# Mutations at the interface of a nanobody and a bacterial DUF1330 protein

## The starting design and its site

The starting design is a nanobody (VHH) that sits across a helix and the neighbouring loops and strands of a bacterial DUF1330 domain-containing protein.

Target sequence: MAAYVMGRVTITDGSWVEDYIPKVQAQVESYGGRYLARNTEIEKLEGSDELPNVAVILEFPSLERAREWYHSAEYQPLLKARQAGSIGNLILLEGL

Starting nanobody: EVQLVESGGGLVQAGGSLRLSCVASGINVSLHLLAWYRQPPGNERDWVATIVKDNTFYADSVKGRFTVSRDNAKNTLYLQMNSLEPEDTATYYCWDANYDIWGQGTLVTVSS

All structures here are computed, and every verdict on binding is a prediction drawn from the modelled interface, not a measurement. Residues are numbered sequentially along each chain, not by an antibody scheme.

On the target helix, W95 of CDR3 lies against V17, E18 and I21, while framework residues Y37 and W102 also meet target E18. Along the preceding stretch, binder F57 covers target I11, T12 and D13, binder W47 rests on G14 and S15, and binder T50 touches G14. Target T40 takes hydrogen bonds from N98 of CDR3 and the backbone of L31 in CDR1, which also leans on target E41. In CDR2, V52 contacts target T40 and N53, and K53 lies against that same asparagine.

Each mutant is made from, and compared with, the working design, the best found up to that point. Mutations always refer to the binder.

## CDR2 and its surroundings

T50Y/F57L is predicted to leave the binder's hold on the target looser than that of the starting design. Y50 reaches beyond target G14 to I11 and V17 and forms a hydrogen bond with the G14 backbone. L57 keeps target I11 and T12 but gives up D13, which binder W47 picks up, and binder K53 leaves target N53. The added contacts bring no net benefit, possibly because fitting a large ring at position 50 displaces other parts of CDR2.

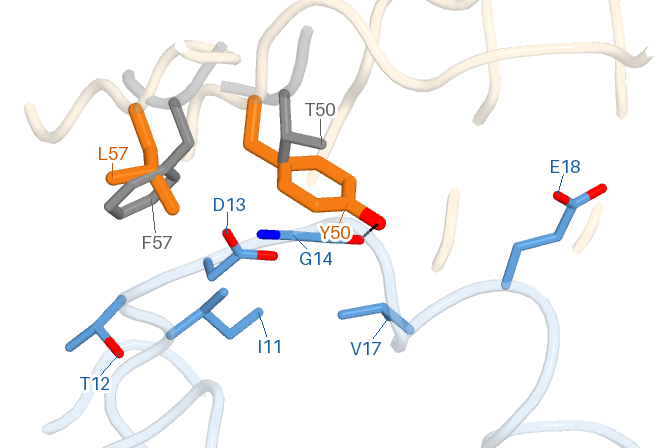
T50Y/F57L beside target I11 to G14, V17 and E18, with old side chains in gray, new ones in orange and target residues in blue. Only one of the repeated predictions is pictured each time, with dashes for its possible hydrogen bonds; some don't hold up in repeat predictions, and the text doesn't count them.

In this model, L34M/N55K appears to leave the nanobody worse at binding. Position 34 has no stable contact with the target as either residue, and lysine at 55 loses the faint contact that asparagine makes with target N53. So small a change at the interface does not explain the result.

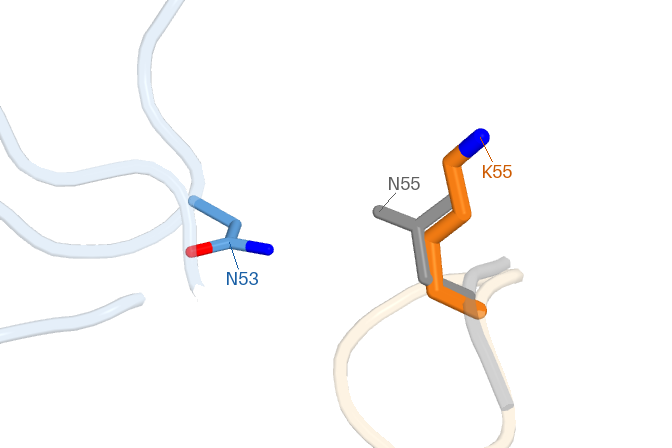
N55K beside target N53.

If F57L alone is tested, it should come out ahead of the starting design, and it becomes the working design. Leucine covers target I11, T12 and D13 just as phenylalanine does, while binder W47 gains D13 and binder T50 eases away from G14. The smaller side chain may let this edge settle more comfortably. The result also points to T50Y as the liability in the earlier pair.

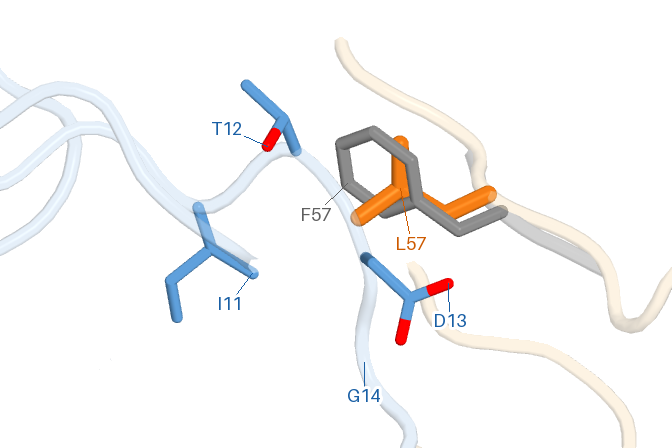
F57L against target I11, T12, D13 and G14.

## Position 97 and the target helix

L57V/A97R is flagged as probably binding far more loosely than the working design. The shorter V57 loses target D13. Where A97 only grazes target I21 and R38, arginine lies against I21 but brings its positive charge close to R38. Binder Y37 and W95 lose target E18 and I21 respectively, although binder N55 gains hydrogen bonds to target I11 and N53. Charge repulsion is a plausible cause, but it cannot be separated from the change at 57.

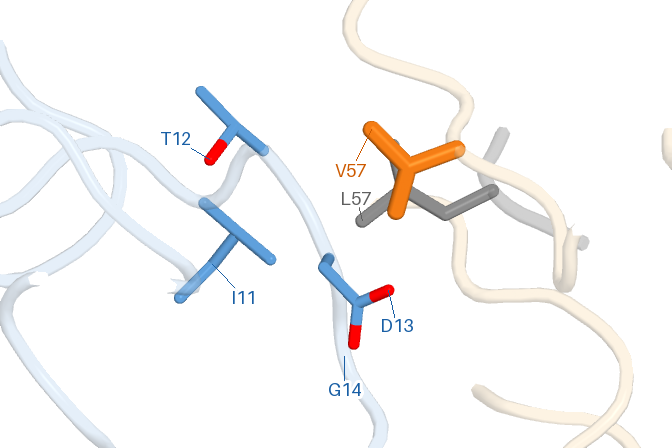
L57V against target I11, T12, D13 and G14.

L33H/L57Q/A97W is expected to leave the hold far looser than that of the working design. The mutant cannot be placed reliably on the target, so its contacts are unknown. It replaces two leucines near target I11 with polar residues and puts a bulky ring where alanine skims target I21 and R38, and any of these could contribute.

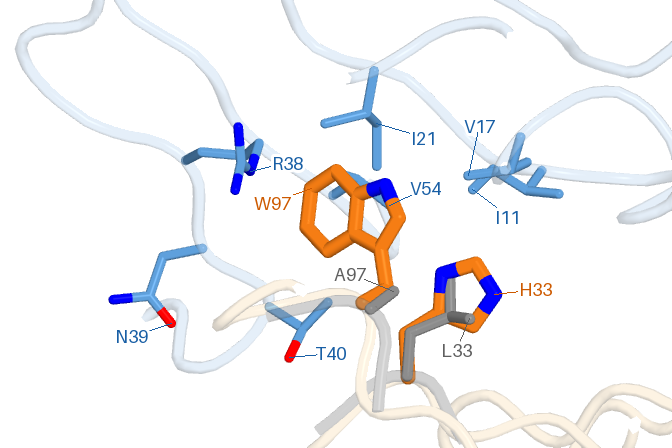
A97W and L33H with target I11, V17, I21, R38 to T40 and V54.

In the model, A97V alone appears to make the nanobody much worse at binding. Valine makes fuller contact with target I21, and target E18 gains a backbone hydrogen bond from binder Y37 and a salt bridge with binder R45. These gains do not account for the loss. One possibility is that a side chain branching so near the backbone fits this position poorly.

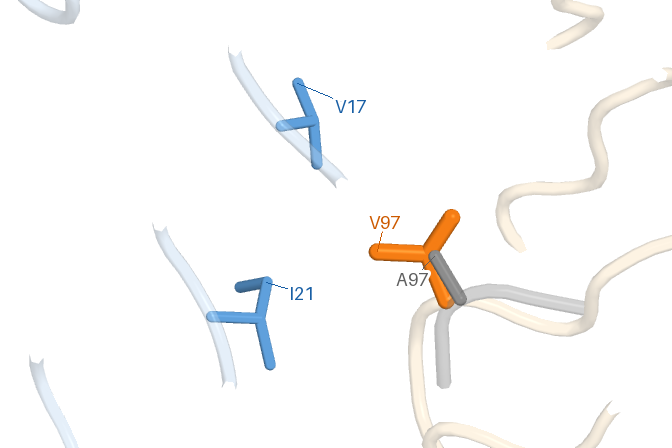
A97V beside target V17 and I21.

## Position 98 and the target segment from R38 to E41

If tested, L31V/L33H/N98H should fall behind the working design. V31 preserves the backbone bond to target T40 and the contact with E41, and H33 meets target V17 where leucine only brushes I11 and T40. H98 trades the asparagine's hydrogen bond to T40 for bonds with target R38. That trade may be the cost, although this mutant does not isolate it.

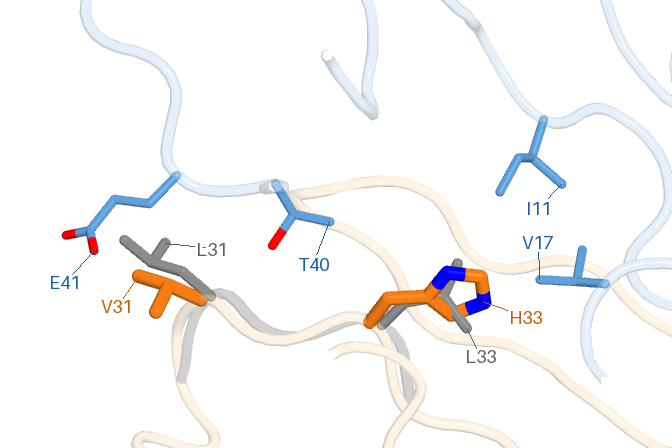
L31V and L33H with target I11, V17, T40 and E41.

N98S is flagged as probably far weaker in binding than the working design. The hydrogen bond to target T40 gives way to a backbone bond with R38, and binder W47 loses target D13. Serine is presumably too short to stand in for the asparagine amide.

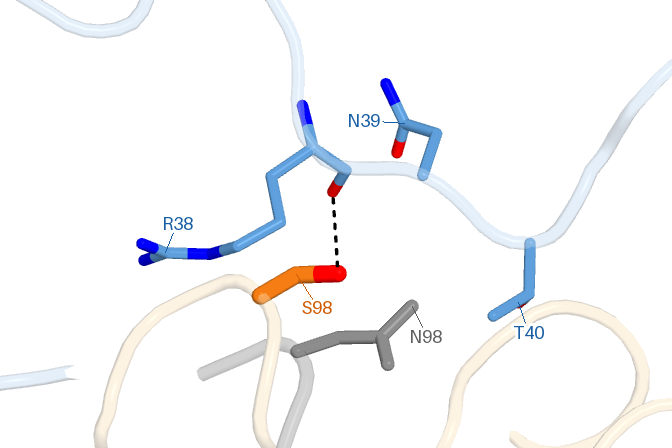
N98S beside target R38, N39 and T40.

N98D leaves the computed hold far looser than that of the working design. Again the bond to target T40 is replaced by a backbone bond to R38, and binder W95 also slips off target I21. Aspartate has nearly the shape of asparagine, but its side chain is charged and cannot donate a hydrogen bond, which suggests that size alone is not enough here.

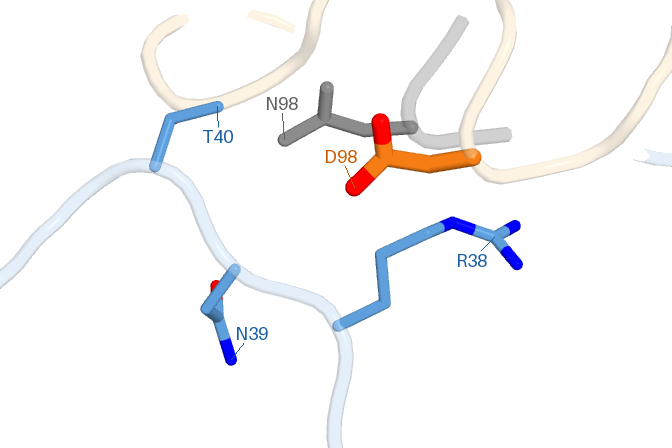
N98D beside target R38, N39 and T40.

In this model, N98Q appears to leave the nanobody worse at binding, though by less than serine or aspartate. Glutamine retains the amide on a chain one carbon longer, yet it too loses target T40 and bonds to R38 through the backbone. The series suggests that T40 needs an amide at the reach of asparagine, and N98 stays.

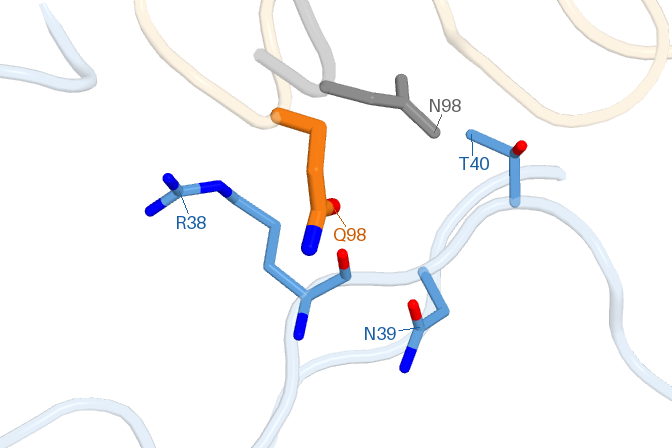
N98Q beside target R38, N39 and T40.

## Hydrophobic side chains at 33, 57 and 95

Put to the test, L33I/L57I should finish far behind the working design. I33 contacts target V54, whereas leucine lightly touches I11 and T40, and I57 loses target T12. Binder K53 gains a salt bridge with target E41 and binder D100 meets P22, but W95 loses target I21 and N98 loses its bond to T40. The isomers are equally large, so altered branching seems to shift the binder away from useful contacts.

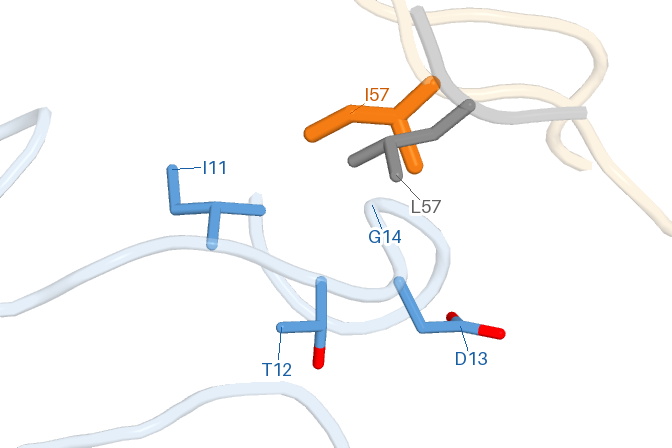
L57I against target I11, T12, D13 and G14.

W95L is flagged as probably much looser than the working design. Tryptophan spans target V17, E18 and I21, while leucine reaches only E18. A new backbone bond from binder N98 to target R38 does not compensate. The broad indole ring is likely needed to cover the hydrophobic side of the helix.

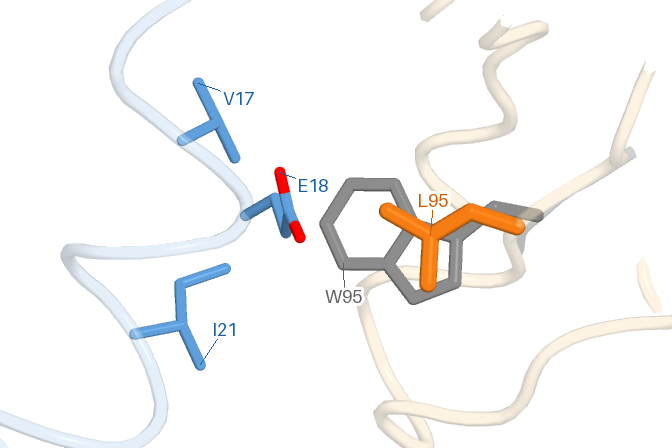
W95L against target V17, E18 and I21.

## CDR1 and CDR2 around target T40 and N53

L31Y/K53Q is predicted to tighten the hold relative to the working design, and both mutations are carried forward with F57L. Y31 keeps the backbone bond to target T40 and the contact with E41. Binder Q53 still lies against target N53 and adds a hydrogen bond to the T40 backbone. That bond is an attractive explanation, but the larger surface of tyrosine may also contribute.

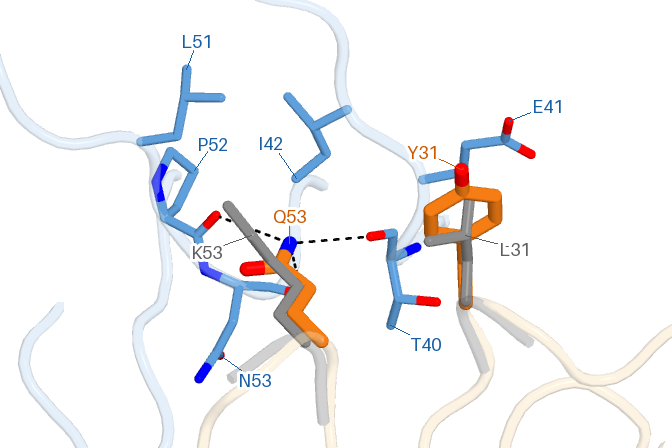
L31Y/K53Q with target T40 to I42 and L51 to N53.

In the model, Y31L/Q53N/L57F appears to leave the nanobody far worse at binding than the new working design. L31 makes the same contacts as tyrosine. The shorter asparagine at binder position 53 bonds to the backbone of target N53 instead of T40, and neither F57 nor W47 reaches target D13. Two of the mutations restore starting residues, so the loss cannot be assigned to Q53N alone.

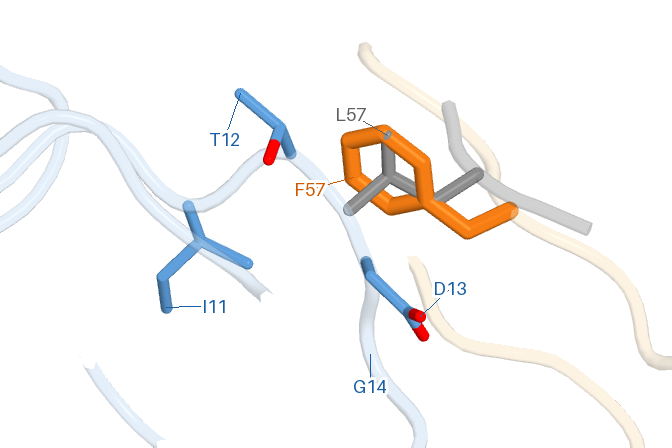
L57F against target I11, T12, D13 and G14.

If N55T is tested, it should come out about level with the working design. Both residues only skim target N53, consistent with a peripheral position that accepts either small polar side chain. The working design keeps N55.

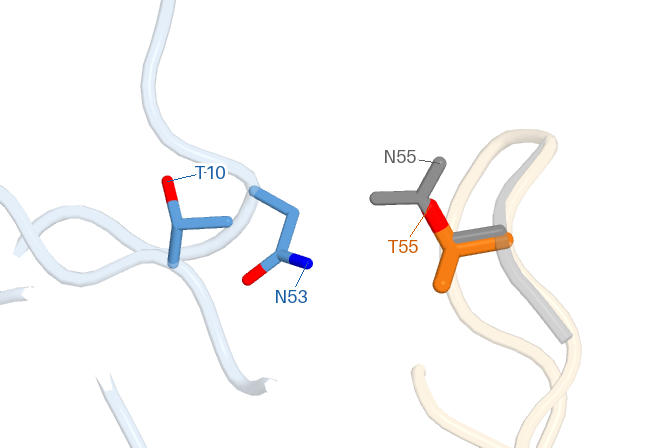
N55T near target T10 and N53.

L33A/T50A is flagged as probably binding far more weakly than the working design. L33 lightly touches target I11, V17 and T40, of which alanine keeps only T40, and A50 loses the slight contact with G14. Binder L57 lets go of target D13, while binder N55 gains a hydrogen bond to target N53. Despite their faint contacts, one or both original side chains may fill space or support their neighbours.

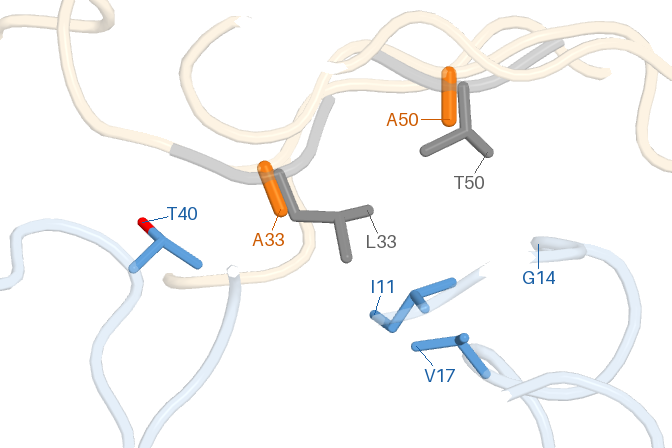
L33A/T50A with target I11, G14, V17 and T40.

## CDR3 between target I21 and R38

T56I/A97M/D100E leaves the predicted hold tighter than that of the working design, and all three mutations are kept. Position 56 has no stable target contact before or after. M97 settles against target V17 and I21 and makes a backbone hydrogen bond to R38. Whereas D100 only grazes target P22, the longer E100 lies along I21 and forms a salt bridge with R38. A flexible, unbranched hydrophobic chain and a complementary charge plausibly suit this patch, but no mutation is tested alone.

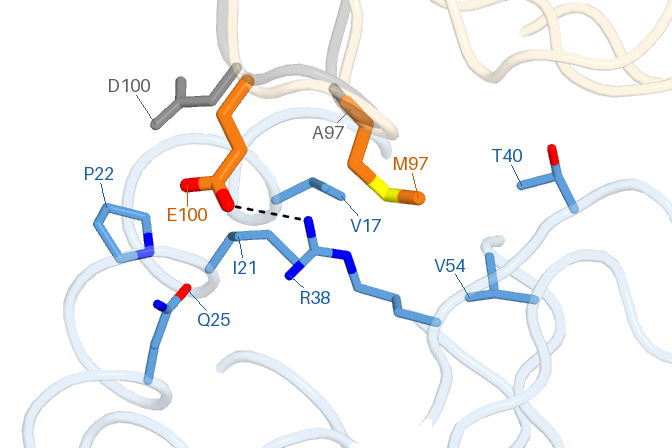
A97M and D100E with target residues including V17, I21, P22 and R38.

## The interface as a whole

The best design overall is L31Y/K53Q/T56I/F57L/A97M/D100E. It is predicted to bind far better than the starting design, and its interface is modelled with confidence.

Final nanobody: EVQLVESGGGLVQAGGSLRLSCVASGINVSYHLLAWYRQPPGNERDWVATIVQDNILYADSVKGRFTVSRDNAKNTLYLQMNSLEPEDTATYYCWDMNYEIWGQGTLVTVSS

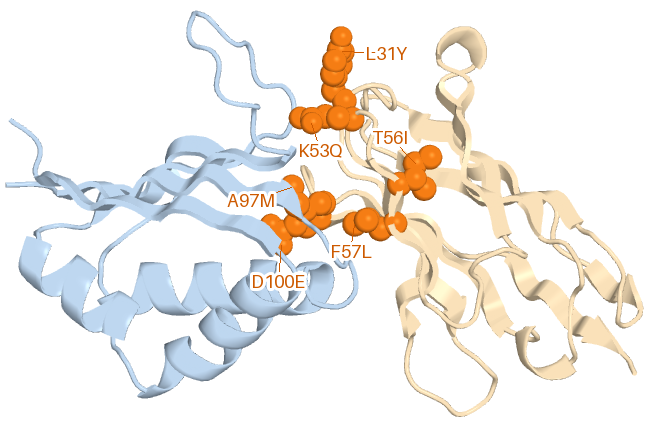
The final complex, with the target in pale blue, the binder in pale orange and the side chains that differ from the start as orange spheres.

The predictions favor a binder that covers the target helix, hydrogen-bonds to target T40 and fits closely along target I11 to D13. Single mutations give the clearest support to tryptophan at 95 over the helix, asparagine at 98 for T40, and leucine at 57 on I11 to D13. Framework Y37, W47 and W102 complete this surface but are never varied.

With less certainty, because they arrive in groups, the predictions favor methionine at 97 against target V17 and I21, glutamate at 100 opposite R38, and tyrosine at 31 with glutamine at 53 around target T40, E41 and N53.

They disfavor leucine at 95, valine at 97, tyrosine at 50 and every replacement tried for N98. Combined mutants also caution against arginine or tryptophan at 97 near target R38, against valine, isoleucine or glutamine at 57, and against replacing L33 or trimming T50. New contacts alone are a poor guide, since several mutants gain hydrogen bonds or salt bridges and are still predicted to bind more weakly.